The target is a bacterial protein containing a DUF3795 domain. Its binding site combines helices with loops that offer exposed backbone, nonpolar side chains and several positive charges.

Target sequence: MRQVAIALGTTIHPELIAPCGMNCAVCSHYLAFLNKIPLRKGITYCEGCRPTNKHCAMLRHKCQETLKLAEGEVDYCCDCDSYPCEKLSHLDRKYRERYGMSMIANLEEIRSLGLAEFIASQTDKYKCPRCGGLISVHNKKCFKCDKVVSWKE

The starting design is a helical minibinder of 91 residues: QSLEHIKKLGKKFFDYLLEKKKKEAEEFGDDVEEYAKHALSHGFEFMFYNGDDSSDLREAFIKFEGEEPTDEELEEILEEAYQFYVEYLEQ

Backbone model:
Amino acid sequence: MRQVAIALGTTIHPELIAPCGMNCAVCSHYLAFLNKIPLRKGITYCEGCRPTNKHCAMLRHKCQETLKLAEGEVDYCCDCDSYPCEKLSHLDRKYRERYGMSMIANLEEIRSLGLAEFIASQTDKYKCPRCGGLISVHNKKCFKCDKVVSWKE
Amino acid sequence: QSLEHIKKLGKKFFDYLLEKKKKEAEEFGDDVEEYAKHALSHGFEFMFYNGDDSSDLREAFIKFEGEEPTDEELEEILEEAYQFYVEYLEQ
Repeated sequence: MRQVAIALGTTIHPELIAPCGMNCAVCSHYLAFLNKIPLRKGITYCEGCRPTNKHCAMLRHKCQETLKLAEGEVDYCCDCDSYPCEKLSHLDRKYRERYGMSMIANLEEIRSLGLAEFIASQTDKYKCPRCGGLISVHNKKCFKCDKVVSWKE
Repeated sequence: QSLEHIKKLGKKFFDYLLEKKKKEAEEFGDDVEEYAKHALSHGFEFMFYNGDDSSDLREAFIKFEGEEPTDEELEEILEEAYQFYVEYLEQ
């Protein structure tokens, strides 16, 4: 019996899963890149934290274990001896309250089920029912179906 | 609530964000101007694409005005602050 994920072009590349547990594939900034939304002056596309070596800006400047992440000694915050640290917990609380998404819950799922099953779960969770694309965790829009054509939405 | 007041708040919000990012750069030992420009670009992307106020803009408004802003006020202030950011990039 074939898995549906094999037949579709809606694939979340493993490198889009950030060290903090964020799924960059459902980030509005990545979806703007993927859908080629016209840029405002002085703004660049985000291609994901890992692919661009963007330093995981939220944690790099605030994380005491930054060297370990930058050197690849840990792949995810759940592999860190200080897990879950105060900085991660603060980020997690903000995302739970604002976007209904938990970095810590994502990290626990990765640790318990493995990355492949986590990605499959994320694909189902954020799948647009109209076109099969990904819905942004931030604004709950499908950038294709909701015709996102500018930065102001 | 006048257009002139909104423009003044936009300037205050931009200045607040800029100083916050410069202090972060100094704290981390980064190039202040390069870090600030990058961090502000990211902050504006977040506020524009998410369609909600960031905690930073709402928090700053409360600090400046002493009360919660309306969504319309936040949107207008955000657009004005962005114009100051564009001017900042051209320096």

Its second helix lies against target His29, Ile43 and Trp151, its fourth follows the target loop from Arg40 to Ile43, and its first reaches target His61. All structures and binding outcomes here are computed, not measured. Each step mutates the baseline, the best binder so far, and is judged against it.

## Step 1: Positions 30 and 49

What happens if we change aspartate 30 to leucine and tyrosine 49 to isoleucine?

Prediction: Predicted affinity is much higher, and this becomes the baseline. Leu30, in a loop, rests against target His61, which aspartate only grazes. On helix 2, position 49 trades target Ala32, Ile37, Asn139 and Trp151 for Phe143 and Ser150. The binder shifts, and its Phe48 gains a backbone hydrogen bond with target Trp151. Better nonpolar fit is plausible, though neither mutation can be credited alone.

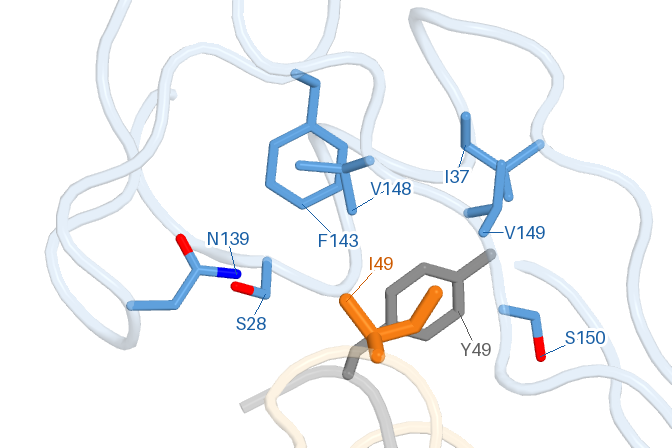
Tyrosine 49 (gray) to isoleucine (orange), with target residues including Asn139, Phe143 and Ser150 in blue. These views use one predicted model apiece and draw its polar contacts as dashes; the discussion ignores those that don't recur across predictions.

## Step 2: Positions 49 and 50

How about isoleucine 49 to serine with asparagine 50 to threonine?

Prediction: The pair is predicted to be strongly deleterious. In the baseline, Ile49 meets target Phe143 and Ser150, while Asn50 hydrogen-bonds to target Ser28 and Asn139. The variant cannot be placed reliably, so we can only infer that the shorter side chains fail to reach.

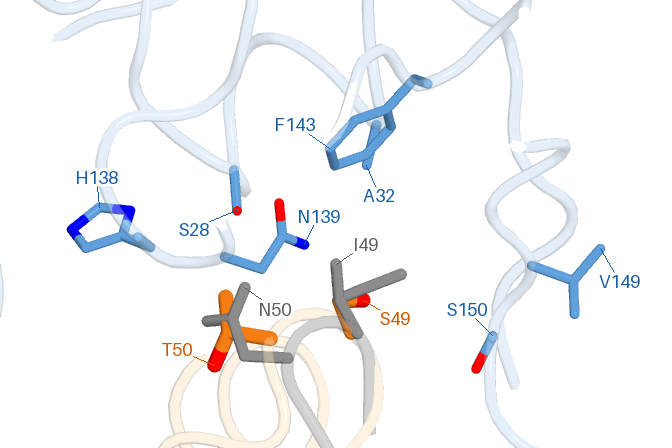
Isoleucine 49 to serine and asparagine 50 to threonine, overlaid on the baseline pose near target Ser28, Asn139 and Phe143.

## Step 3: Positions 49 and 68

What do you expect from isoleucine 49 to glutamate and glutamate 68 to asparagine?

Prediction: Predicted affinity is much lower. No dependable pose emerges. Binder loop residue 68 has no stable target contact to lose, so suspicion falls on placing a charge beside target Phe143.

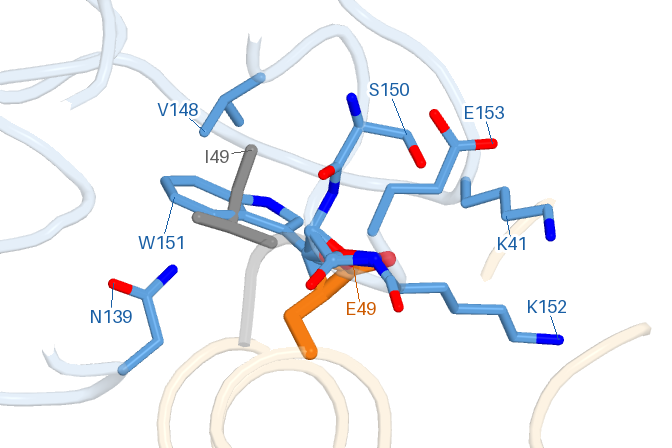
Isoleucine 49 to glutamate, with target Asn139, Ser150 and Trp151.

## Step 4: Positions 45 and 56

Does changing glutamate 45 to aspartate and aspartate 56 to alanine matter?

Prediction: The mutations are predicted to be neutral and are not kept. The shorter acid on helix 2 still hydrogen-bonds to target His29 and touches target Ile43. Position 56, on helix 3, has no lasting target contact either way.

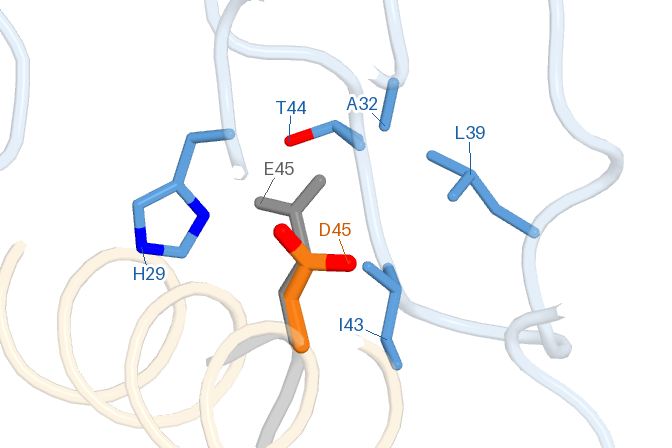
Glutamate 45 to aspartate, beside target His29 and Ile43.

## Step 5: Positions 82 and 85

On helix 4, what follows from tyrosine 82 to leucine and tyrosine 85 to arginine?

Prediction: Predicted affinity is far lower. Both tyrosines lose their hydrogen bonds to the target backbone, at Lys41 and Gly42 respectively. Leu82 still touches target Arg40, but binder Val86 and Leu89 lose contact, suggesting that the rings seat this helix against the loop.

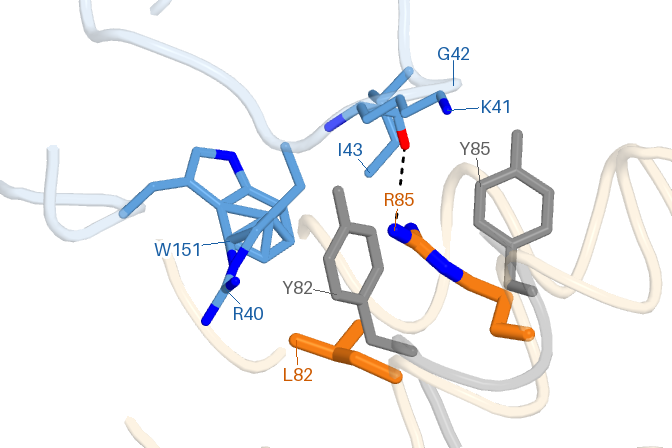
Tyrosine 82 to leucine and tyrosine 85 to arginine, along target Arg40 to Ile43.

## Step 6: Positions 49 and 86

What if isoleucine 49 to glutamate comes with valine 86 to leucine?

Prediction: This is predicted to be strongly deleterious. Leu86 preserves the contact with target Lys41, but Glu49 leaves target Phe143 and Ser150 for Trp151. The binder moves, and its Phe48 loses the backbone bond to that tryptophan. Together with step 3, this suggests that charge suits position 49 poorly.

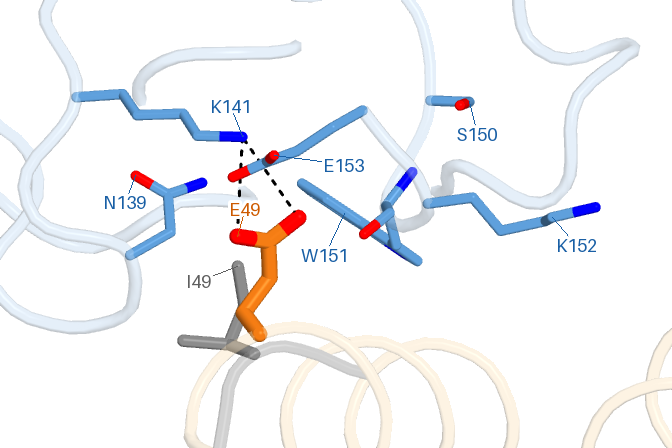
Isoleucine 49 to glutamate, with the baseline overlaid on the new pose near target Ser150 and Trp151.

## Step 7: Positions 28 and 48

How does the binder respond to phenylalanine 28 to arginine and phenylalanine 48 to aspartate?

Prediction: Its predicted affinity is much lower. In the baseline, Phe28 lies against target His61 and Lys62, and Phe48 against target Arg40, Ile43 and Trp151. Replacing both rings with charges probably undoes that packing, although there is no trustworthy pose to inspect.

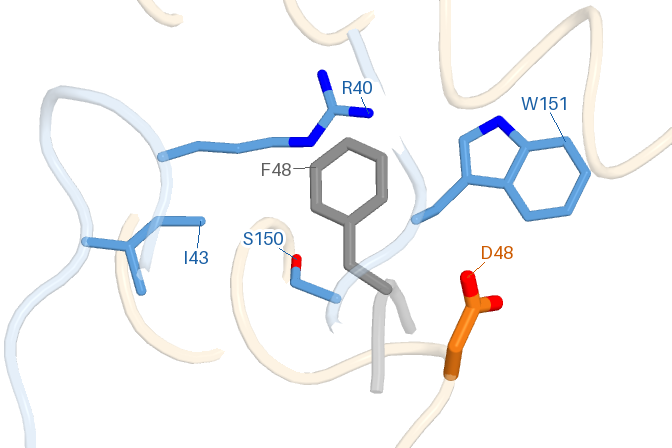
Phenylalanine 48 to aspartate, overlaid on the baseline pose near target Arg40, Ile43 and Trp151.

## Step 8: Position 24

What does glutamate 24 to alanine do?

Prediction: Predicted affinity is essentially unchanged, and the baseline stays. Neither side chain at this helix 1 position steadily engages the target.

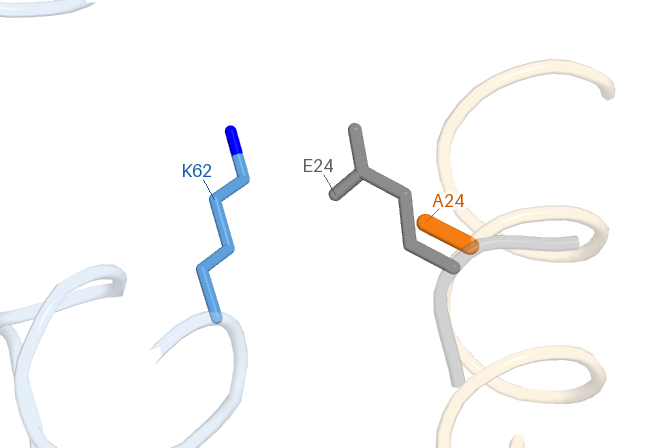
Glutamate 24 to alanine, with target Lys62.

## Step 9: Position 85

And tyrosine 85 to phenylalanine, which removes a hydroxyl?

Prediction: The mutation is predicted to be neutral, so tyrosine stays. The hydrogen bond to the backbone of target Gly42 disappears and the ring only brushes that residue. The bond seems dispensable in this baseline.

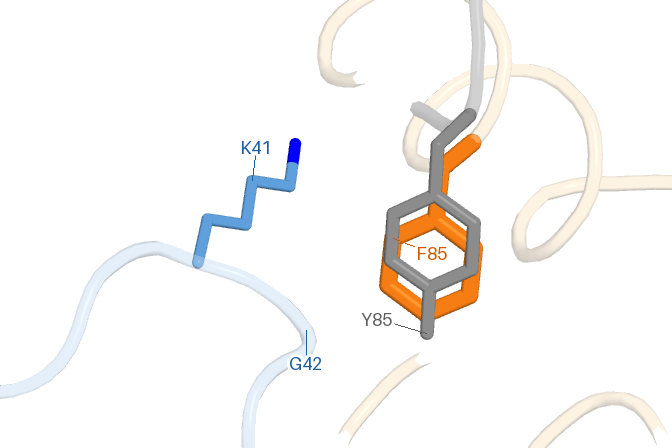
Tyrosine 85 to phenylalanine, beside target Lys41 and Gly42.

## Step 10: Position 55

What comes of adding bulk with serine 55 to tryptophan?

Prediction: Predicted affinity is about the same, and the mutation is set aside. This loop serine grazes target Arg98, while tryptophan finds no consistent partner for its large ring.

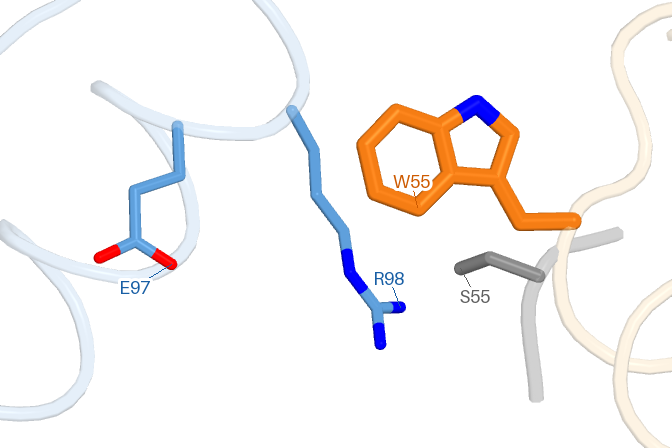
Serine 55 to tryptophan, with target Glu97 and Arg98.

## Step 11: Position 52

How does aspartate 52 to proline fare?

Prediction: It is predicted to be beneficial and joins the baseline. Neither residue holds a steady target contact, so contacts do not explain the gain. Proline may stiffen this binder loop, or removing the charge may help.

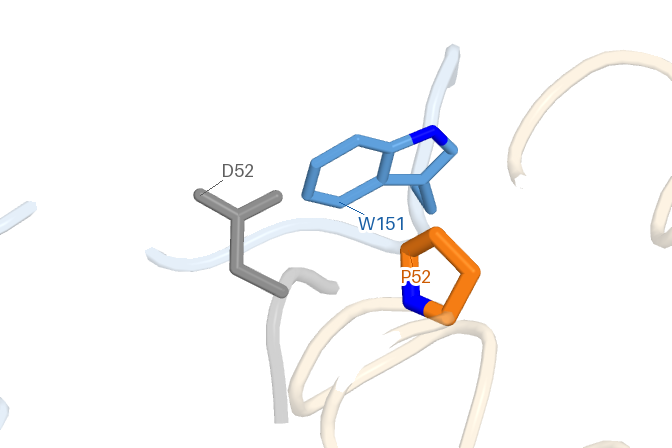
Aspartate 52 to proline, with the earlier binder overlaid on the new pose near target Trp151.

## Step 12: Positions 28 and 45

What about phenylalanine 28 to tryptophan with glutamate 45 to phenylalanine?

Prediction: Predicted affinity is higher, and both are carried forward. Trp28 retains target His61 and Lys62 as partners. Phe45 gives up a hydrogen bond to target His29 but still packs against target His29, Leu39 and Ile43, adding Ala32 and Tyr45. This largely nonpolar patch seems to suit a ring, though the two contributions cannot be separated.

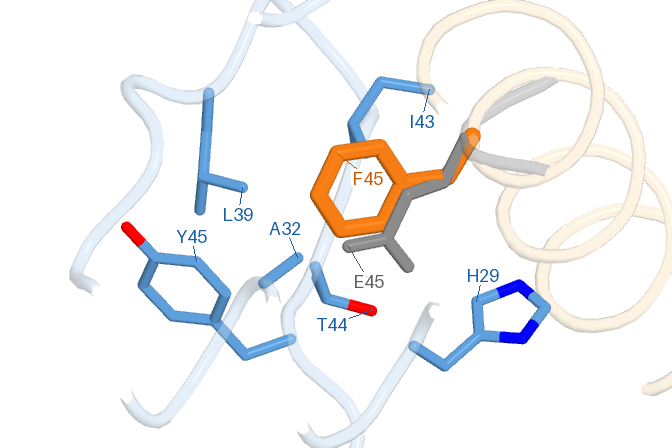
Glutamate 45 to phenylalanine, among target His29, Ala32, Leu39, Ile43 and Tyr45.

## Step 13: Positions 83 and 85

Where do glutamine 83 to glutamate and tyrosine 85 to asparagine take us?

Prediction: The pair is predicted to be deleterious. Position 83 loses a faint touch on target Arg40, and Asn85 no longer reaches target Gly42. Binder Tyr82 also parts from target Ile43, so losing the ring may loosen neighboring packing.

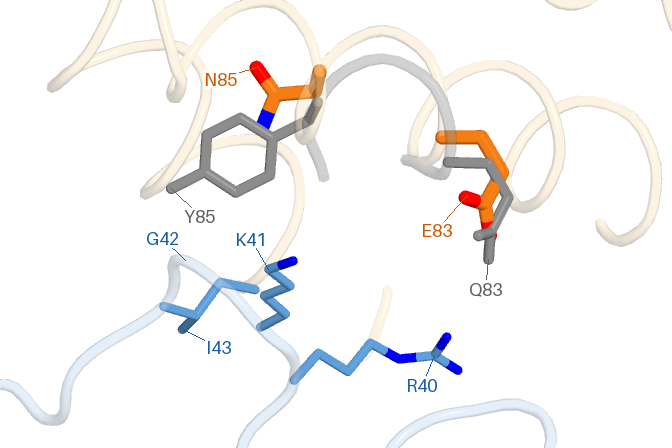
Glutamine 83 to glutamate and tyrosine 85 to asparagine, along target Arg40 to Ile43.

## Step 14: Positions 57 and 85

What if leucine 57 to phenylalanine accompanies tyrosine 85 to phenylalanine?

Prediction: Predicted affinity is lower. Phe85 again lacks the bond to target Gly42, while position 57 on helix 3 stays outside the interface. Step 9 points toward Phe57, perhaps crowding the binder's fold, but the baseline has since changed and the hydroxyl could now matter more.

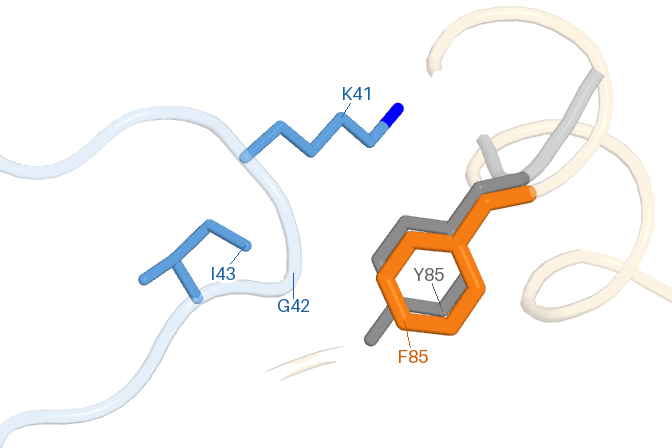
Tyrosine 85 to phenylalanine, with target Lys41, Gly42 and Ile43.

## Step 15: Positions 48 and 82

What would you guess for phenylalanine 48 to valine and tyrosine 82 to glutamate?

Prediction: Together they are predicted to be strongly deleterious. Val48 keeps the backbone bond to target Trp151 but loses target Ile43. Glu82 forms a salt bridge with target Arg40, yet gives up target Ile43 and the bond to target Lys41. New salt bridges, here and elsewhere, apparently cannot replace what the rings provide.

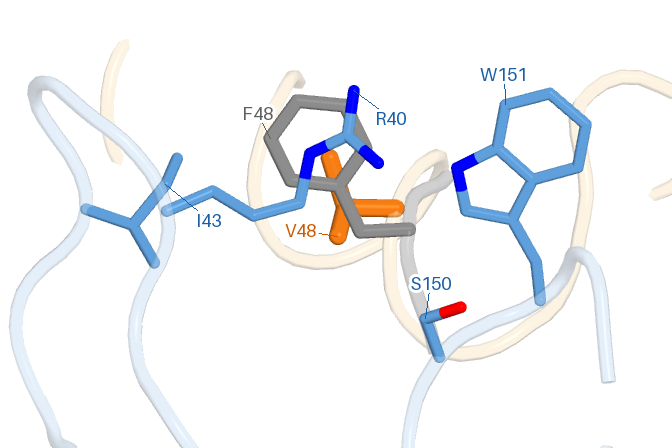
Phenylalanine 48 to valine, near target Arg40, Ile43 and Trp151.

## Step 16: Positions 41 and 78

How do serine 41 to glutamate and leucine 78 to phenylalanine compare with the baseline?

Prediction: They give lower predicted affinity. Ser41, on helix 2, hydrogen-bonds to the target backbone at Gly42 and Thr44. Glutamate bonds to target Thr44 and touches Ile43 but loses Gly42. Either residue at 78, on helix 4, meets target Trp151. Extra bulk at one or both positions may disturb the fit.

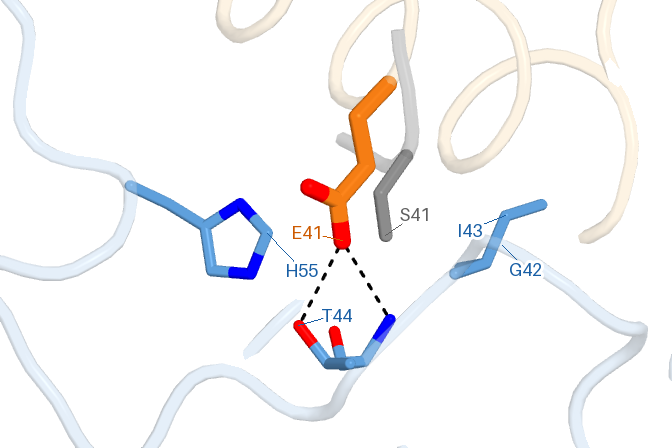
Serine 41 to glutamate, beside target Gly42, Ile43 and Thr44.

## Step 17: Positions 78 and 85

What results from leucine 78 to methionine and tyrosine 85 to threonine?

Prediction: Predicted affinity is much lower. Met78 still meets target Trp151, but Thr85 loses target Gly42. As in step 13, binder Ser41 loses its bond to target Thr44 and binder Tyr82 leaves target Ile43. The missing ring is a likely cause, though methionine may contribute.

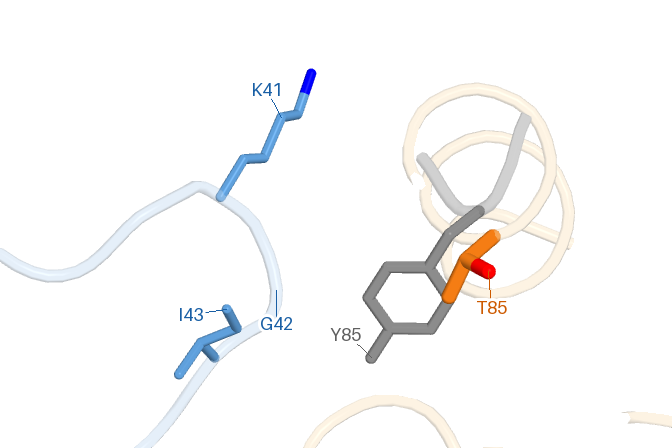
Tyrosine 85 to threonine, near target Lys41, Gly42 and Ile43.

## What this target wants

The best design overall comes from step 12: QSLEHIKKLGKKFFDYLLEKKKKEAEEWGLDVEEYAKHALSHGFFFMFINGPDSSDLREAFIKFEGEEPTDEELEEILEEAYQFYVEYLEQ

It carries Trp28, Leu30, Phe45, Ile49 and Pro52, and its predicted affinity is much higher than the starting design's.

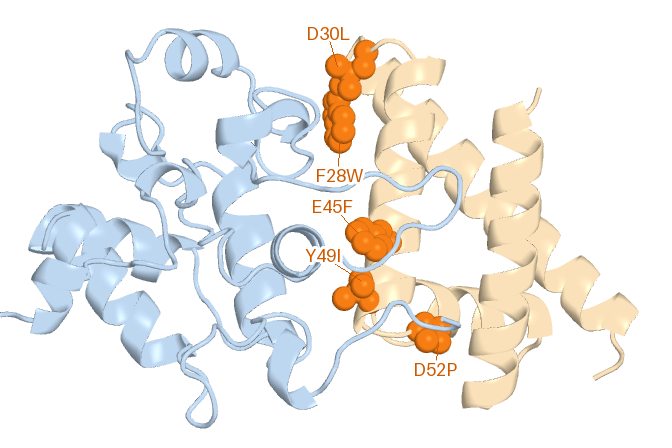
The final complex, with the target pale blue, the binder pale orange and the mutated side chains as orange spheres.

The predictions favor a nonpolar face on binder helix 2: a ring at 45 for the patch around target His29 and Leu39, another at 48 against target Arg40, Ile43 and Trp151, and isoleucine at 49 beside target Ala32 and Phe143. Binder Ser41 and Asn50 flank these with hydrogen bonds.

On helix 4, they favor aromatic residues at 82 and 85 along the target's Arg40 to Ile43 loop, where binder Glu79 and Glu90 also form salt bridges that no step tests. Binder Trp28 and Leu30 cover target His61, and proline is favored at 52 without a steady contact.

Variants that put serine or glutamate at 49, or remove the rings at 48, 82 or 85, all have lower predicted affinity. Those are the changes to avoid, bearing in mind that each is seen only alongside a second mutation.